# Fitting a nanobody to a DUF3786 protein

The chemical problem at this site was its mixed character: hydrophobic and aromatic side chains lay among serines, arginines and aspartates, so a binder had to cover greasy surface while accommodating polar groups. The target was a DUF3786 domain-containing protein from Methanomicrobia, possibly a single domain of it, and the binder was a nanobody. However reasonable they look, the structures and binding effects here were all computed, not measured.

Target sequence: MATLTHGGEYACAFELKLLDWERYSHDEDTDIKTVPLGEAYTLWVKYRMELRVGDGILYKSAKETTLVLEDIKRLIEELQQLADGSKDEVAFDPIEPDFGLVIRRLSKSSLIFDVDVWIDFPNQVSCFYGGYGPGLYFWVDASDIERFASQLGAELHAIFYGMKREEI

Starting nanobody: EVQLVESGGGLVQPGGSLRLSCTTSTSNFENYNFGWYRQAPGKQRELVASIANFDYAAYADSMKGRFTISRDNARNTVFLEMNNLTTEDTAVYYCNADEFRRGGYGPEYWGQGTQVTVSS

Numbering runs sequentially along each chain, with no antibody scheme. Each step was compared with the baseline, the best design up to that point.

## Step 1: asparagine 53 to methionine, tyrosine 56 to arginine

In the binder's CDR2, Asn53 rested against target Trp139, while Tyr56 contacted target His6, Ile112, Trp139 and Val140 and hydrogen-bonded to the Asp141 backbone. The variant was predicted to bind more weakly. It could not be placed reliably, perhaps because arginine brought charge into a largely hydrophobic patch.

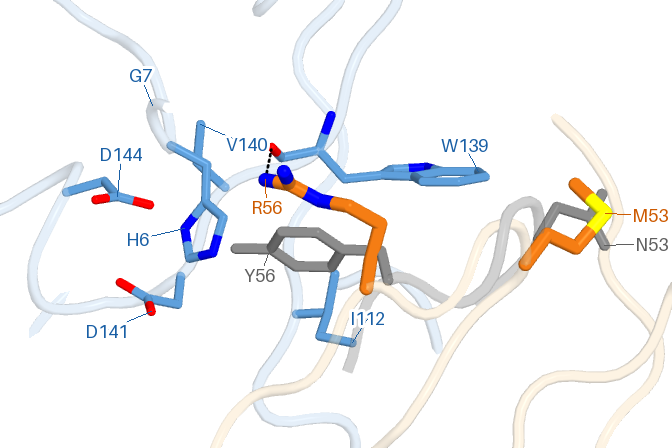
Tyrosine 56 to arginine and asparagine 53 to methionine near target His6, Ile112 and Trp139, with old side chains gray, new ones orange and target residues blue. These views use one predicted model apiece and draw its polar contacts as dashes; the text counts only contacts that most of the models share.

## Step 2: tyrosine 56 to histidine, tyrosine 59 to phenylalanine

Binder Tyr56 covered that same patch, whereas Tyr59 only grazed target Leu111. Predicted affinity fell sharply, and no dependable binding mode emerged. The smaller, more polar histidine ring was the likelier cause, given how little position 59 touched.

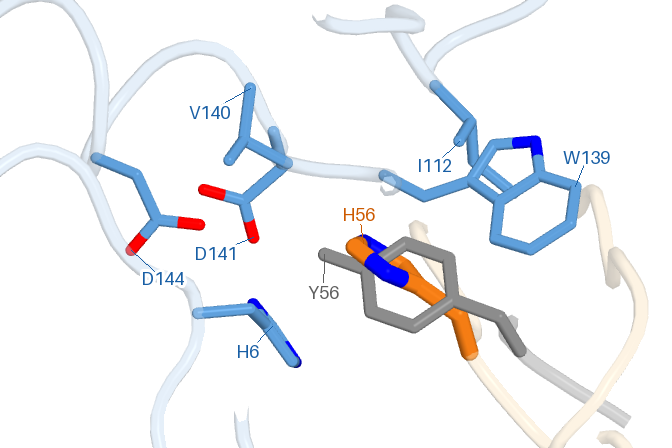
Tyrosine 56 to histidine beside target His6, Ile112, Trp139 and Val140.

## Step 3: serine 50 to tyrosine, tyrosine 105 to phenylalanine

Binder Ser50 lay against target Leu111 and Ile112, hydrogen-bonding to the Leu111 backbone. Tyr105, in CDR3, ran along target Arg104 and Leu106 through Lys108 and bonded to the Arg105 backbone. This pair underperformed badly in silico, leaving the pose uncertain. Crowding at position 50 or the missing hydroxyl at 105 could each have been responsible.

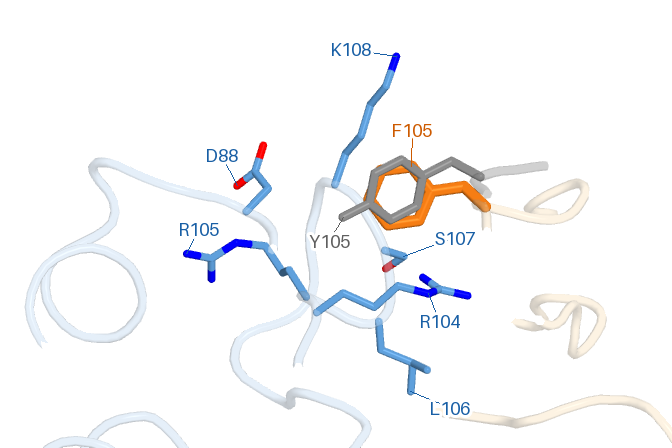
Tyrosine 105 to phenylalanine among target Asp88 and Arg104 through Lys108.

## Step 4: tyrosine 59 to leucine, aspartate 98 to alanine

Binder Tyr59 was peripheral, while Asp98 in CDR3 touched and hydrogen-bonded to target Ser107. Predicted affinity increased, and both substitutions entered the baseline. Leu59 just reached target Leu111, Ala98 only brushed Ser107, and binder Tyr37 lost a hydrogen bond to target Ser109. These contacts did not explain the gain, though desolvating the aspartate may have cost more than its bond returned.

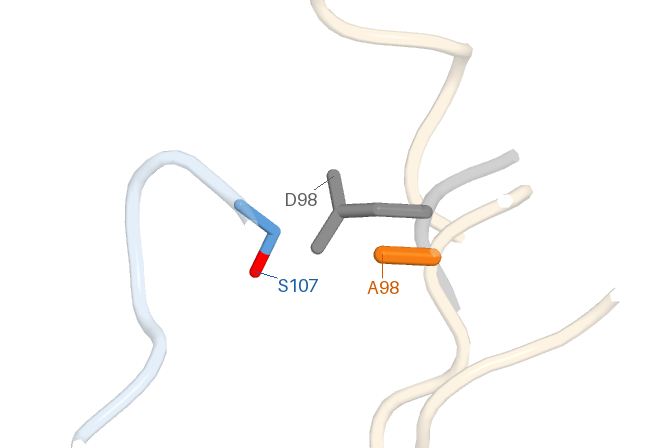
Aspartate 98 to alanine next to target Ser107.

## Step 5: isoleucine 51 to leucine, arginine 102 to phenylalanine

Binder Ile51 made marginal contact with target Ile112; Arg102 formed a salt bridge with target Asp116 and leaned on Tyr137. Predicted affinity decreased. Leu51 remained marginal, and Phe102 merely skimmed target Arg104. The lost salt bridge probably outweighed a new contact between binder Ala58 and target Ile112.

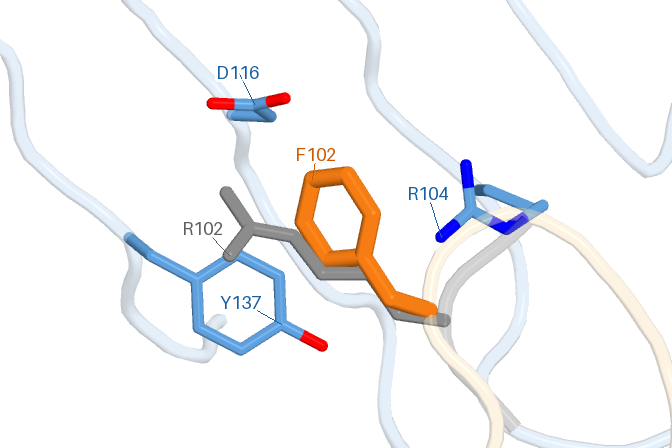
Arginine 102 to phenylalanine with target Arg104, Asp116 and Tyr137.

## Step 6: tyrosine 56 to phenylalanine, leucine 59 to tyrosine

Binder Tyr56 still combined its hydrophobic contacts with the bond to target Asp141, and Leu59 sat at the fringe of target Leu111. The variant was predicted to bind more tightly and became the baseline, restoring the original Tyr59. Phe56 kept target His6, Ile112, Trp139 and Val140 without the hydrogen bond, while position 59 stayed peripheral. The ring apparently mattered more than its hydroxyl.

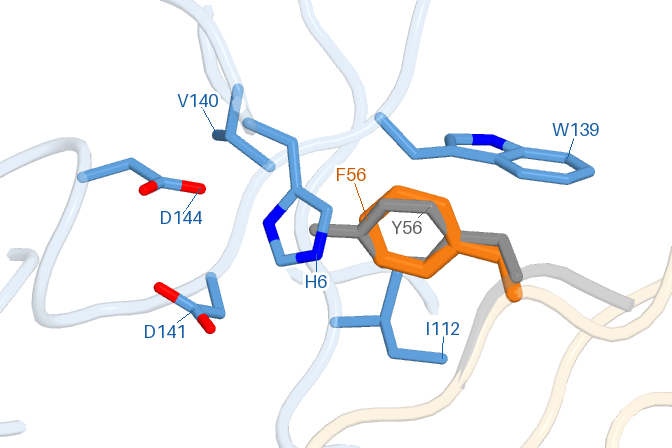
Tyrosine 56 to phenylalanine near target His6, Ile112, Trp139, Val140 and Asp141.

## Step 7: phenylalanine 56 to glutamine, asparagine 96 to histidine

Binder Phe56 occupied the patch around target Trp139, and Asn96 lightly touched target Ser109. Predicted affinity dropped steeply, with no trustworthy pose. A flexible, polar amide was plausibly a poor replacement for the ring, although His96 may have contributed.

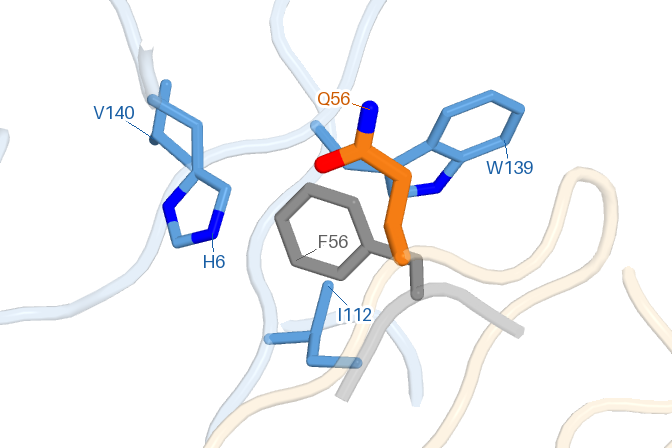
Phenylalanine 56 to glutamine beside target His6, Ile112, Trp139 and Val140.

## Step 8: asparagine 53 to tryptophan, phenylalanine 100 to glutamate

Binder Asn53 adjoined target Trp139, and Phe100 lay against target Leu106 and Tyr137. The variant was predicted to bind far more weakly. Trp53 found no lasting contact, while Glu100 formed a salt bridge with target Arg104 but approached the like-charged Asp114. Binder Ala52, Arg102 and Tyr105 lost their interactions with target Trp139, Asp116 and Arg104, respectively. The new ion pair seemingly could not offset the repulsion and lost contacts.

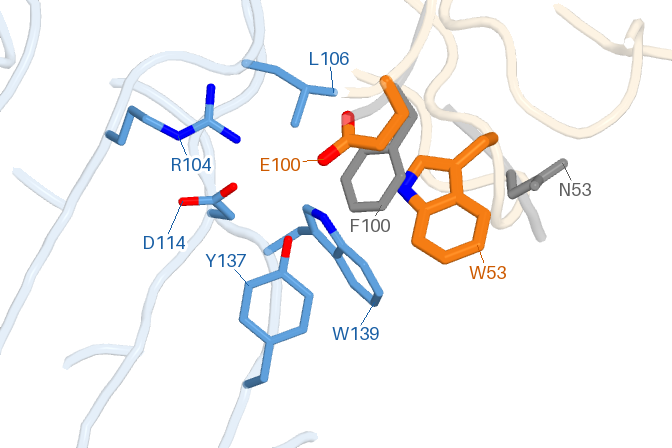
Phenylalanine 100 to glutamate and asparagine 53 to tryptophan with target Arg104, Leu106, Asp114, Tyr137 and Trp139.

## Step 9: phenylalanine 54 to serine, glycine 103 to proline

Binder Phe54 sat against target Trp139, and Gly103 was only just in reach of target Arg104. Predicted affinity rose, so both substitutions were carried forward. Ser54 still met Trp139, and Pro103 stayed marginal. Binder Ala52 and Ala58 gained contact with target Ile112, while Tyr105 lost target Arg104 and binder Arg102 moved near that like charge. Serine may have let CDR2 settle closer, or proline may have stiffened CDR3; neither was tested alone.

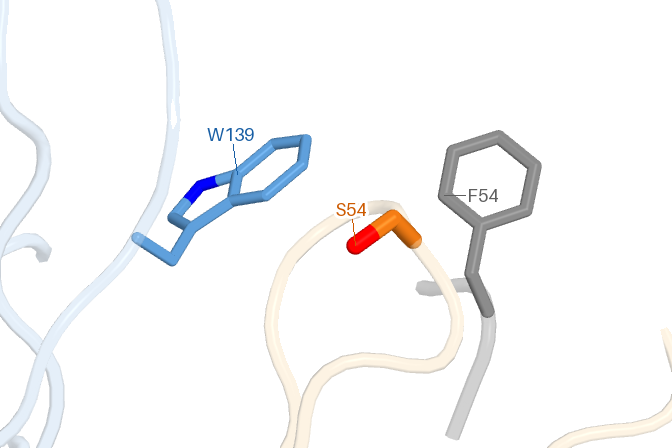
Phenylalanine 54 to serine next to target Trp139.

## Step 10: arginine 102 to lysine, tyrosine 105 to glycine

Binder Arg102 now formed salt bridges with target Asp114 and Asp116. Tyr105 lined target Arg105 through Lys108 and hydrogen-bonded to the Asp88 and Arg105 backbones. The variant underperformed in silico. Neither new residue held a consistent contact, and binder Arg101 and Gly104 lost their backbone bonds to target Arg104. Binder Arg101 instead paired with target Asp116, close to Arg104, and binder Glu108 bonded to target Ser107, which may have partly compensated.

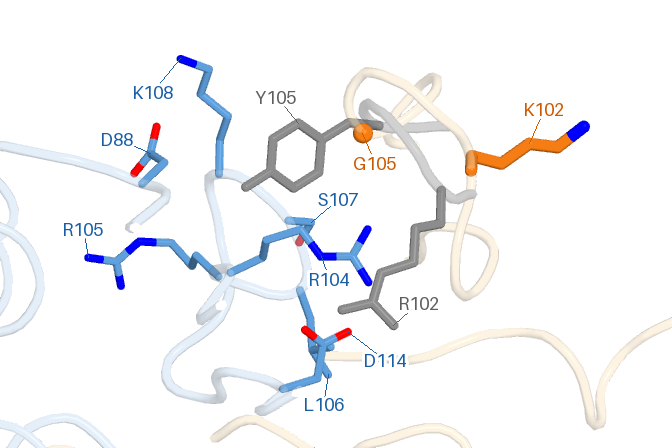
Tyrosine 105 to glycine and arginine 102 to lysine with target Asp88, Arg104 through Lys108, and Asp114.

## Step 11: serine 50 to lysine, alanine 52 to isoleucine

Binder Ser50 bonded to the target's Leu111 backbone, and Ala52 nestled against target Ile112 and Trp139. Predicted affinity decreased greatly, and the complex could not be modelled with confidence. Both replacements were larger, suggesting too little room at one or both positions.

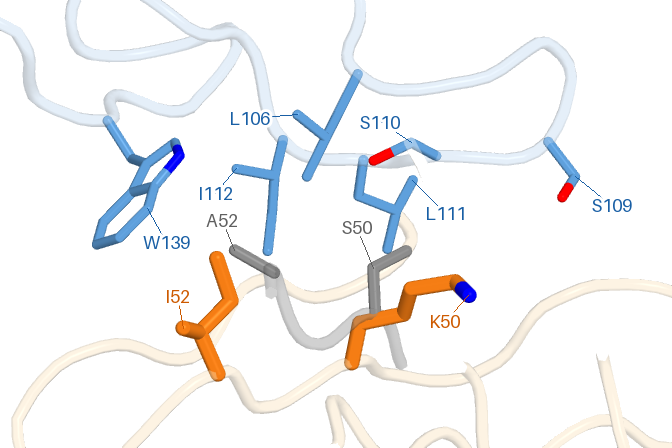
Serine 50 to lysine and alanine 52 to isoleucine facing target Leu111, Ile112 and Trp139.

## Step 12: tyrosine 59 to isoleucine, arginine 101 to lysine

Binder Tyr59 grazed target Leu111, and Arg101 used its backbone to hydrogen-bond with target Arg104. Predicted affinity was essentially unchanged, and the baseline was kept. Ile59 remained peripheral and Lys101 had no persistent contact, suggesting that neither original side chain was critical.

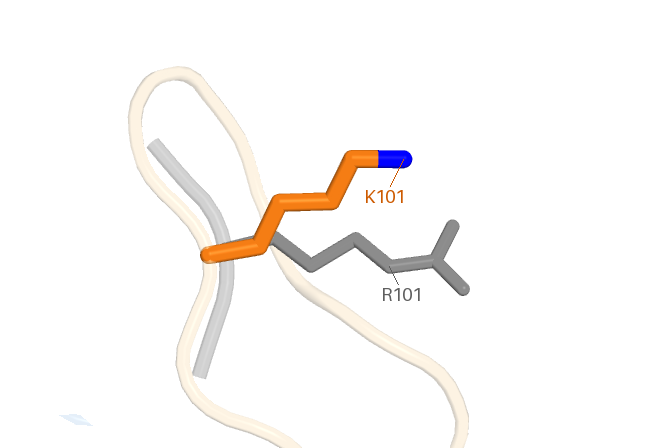
Arginine 101 to lysine, with no target residue near enough to draw.

## Step 13: tyrosine 105 to leucine, glutamate 108 to arginine

Binder Tyr105 lay along target Arg105 through Lys108, while binder Glu108 skirted target Ser107 through Ser109. The pair was predicted to bind much more weakly and gave no reliable pose. Leucine lacked tyrosine's ring and hydroxyl, and the new arginine may have been repelled by target Lys108.

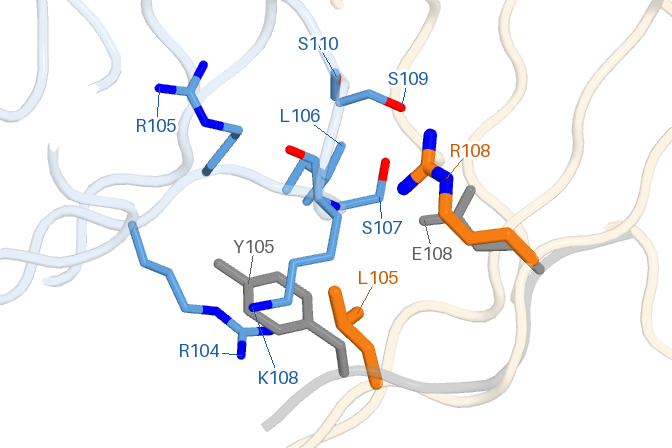
Tyrosine 105 to leucine and glutamate 108 to arginine, overlaid on the earlier design's pose beside target Arg104 through Ser110.

## Step 14: phenylalanine 100 to glutamine, glutamate 108 to tyrosine

Binder Phe100 contacted target Leu106, and Glu108 bordered the target's Ser107 loop. Predicted affinity fell. Gln100 still reached Leu106, Tyr108 made no stable contact, and binder Tyr37 stopped resting against target Ser109. A polar amide probably suited the leucine less well than a ring had, though either substitution could have mattered.

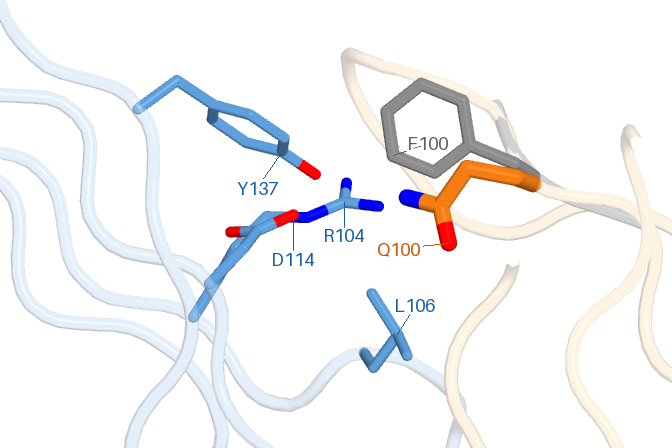
Phenylalanine 100 to glutamine with target Arg104, Leu106, Asp114 and Tyr137.

## Step 15: phenylalanine 56 to leucine, arginine 101 to aspartate

Binder Phe56 covered target His6, Ile112, Trp139 and Val140, and the Arg101 backbone bonded to target Arg104. The variant underperformed by a wide margin in silico. Leu56 kept the same neighbours, but Asp101 had no regular partner. Binder Asn53 gained target Trp139, while Ala58 lost target Ile112 and Arg102 lost target Asp116. Added negative charge may have disturbed CDR3, or leucine may have covered the patch less fully.

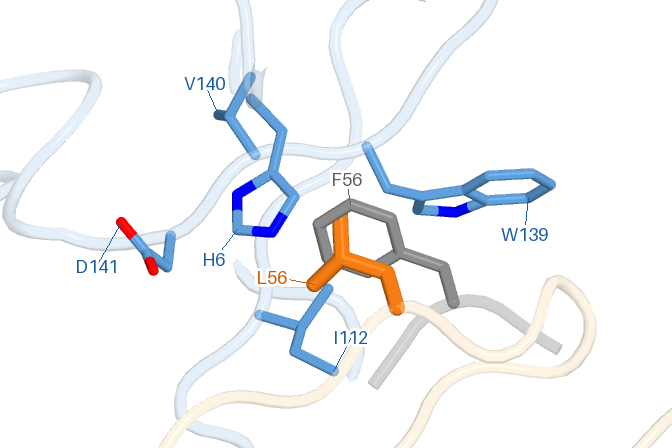
Phenylalanine 56 to leucine near target His6, Ile112, Trp139 and Val140.

## What this target wanted

The best design came from step 9 and carried phenylalanine 54 to serine, tyrosine 56 to phenylalanine, aspartate 98 to alanine and glycine 103 to proline. It was predicted to bind far more tightly than the starting nanobody, with a confidently modelled interface.

Final nanobody: EVQLVESGGGLVQPGGSLRLSCTTSTSNFENYNFGWYRQAPGKQRELVASIANSDFAAYADSMKGRFTISRDNARNTVFLEMNNLTTEDTAVYYCNAAEFRRPGYGPEYWGQGTQVTVSS

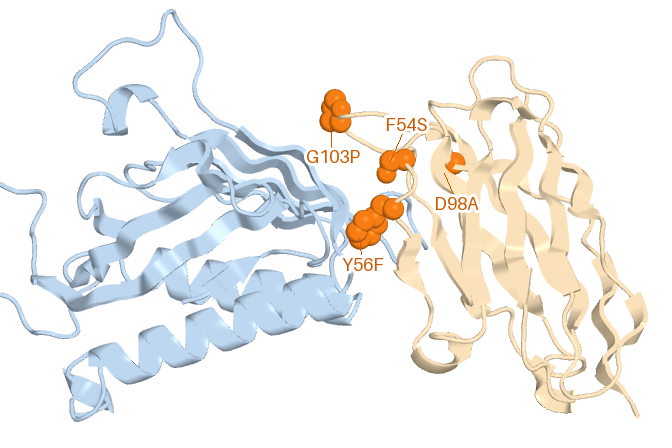
The whole final complex, with the target pale blue, the binder pale orange and side chains differing from the start as orange spheres.

Because substitutions came in pairs, preferences at single positions remained inferences. In CDR2, the predictions favored a phenyl ring at 56 against target His6, Ile112, Trp139 and Val140, with small residues at 50 and 52 close to target Leu111, Ile112 and Trp139. Serine sufficed at 54, and position 59 appeared tolerant.

In CDR3, they favored Phe100 against target Leu106, Arg102 reaching target Asp114 and Asp116, and Tyr105 along the target's Arg105 to Lys108 stretch. Alanine suited 98 and proline suited 103. Backbone bonds from binder Arg101 and Gly104 to target Arg104, and framework Tyr37 against target Ser109, also supported the modelled interface.

The predictions argued against bulk at binder positions 50 and 52, polar or charged replacements for the rings at 56 and 100, an acid at 101, and giving up Arg102 or Tyr105.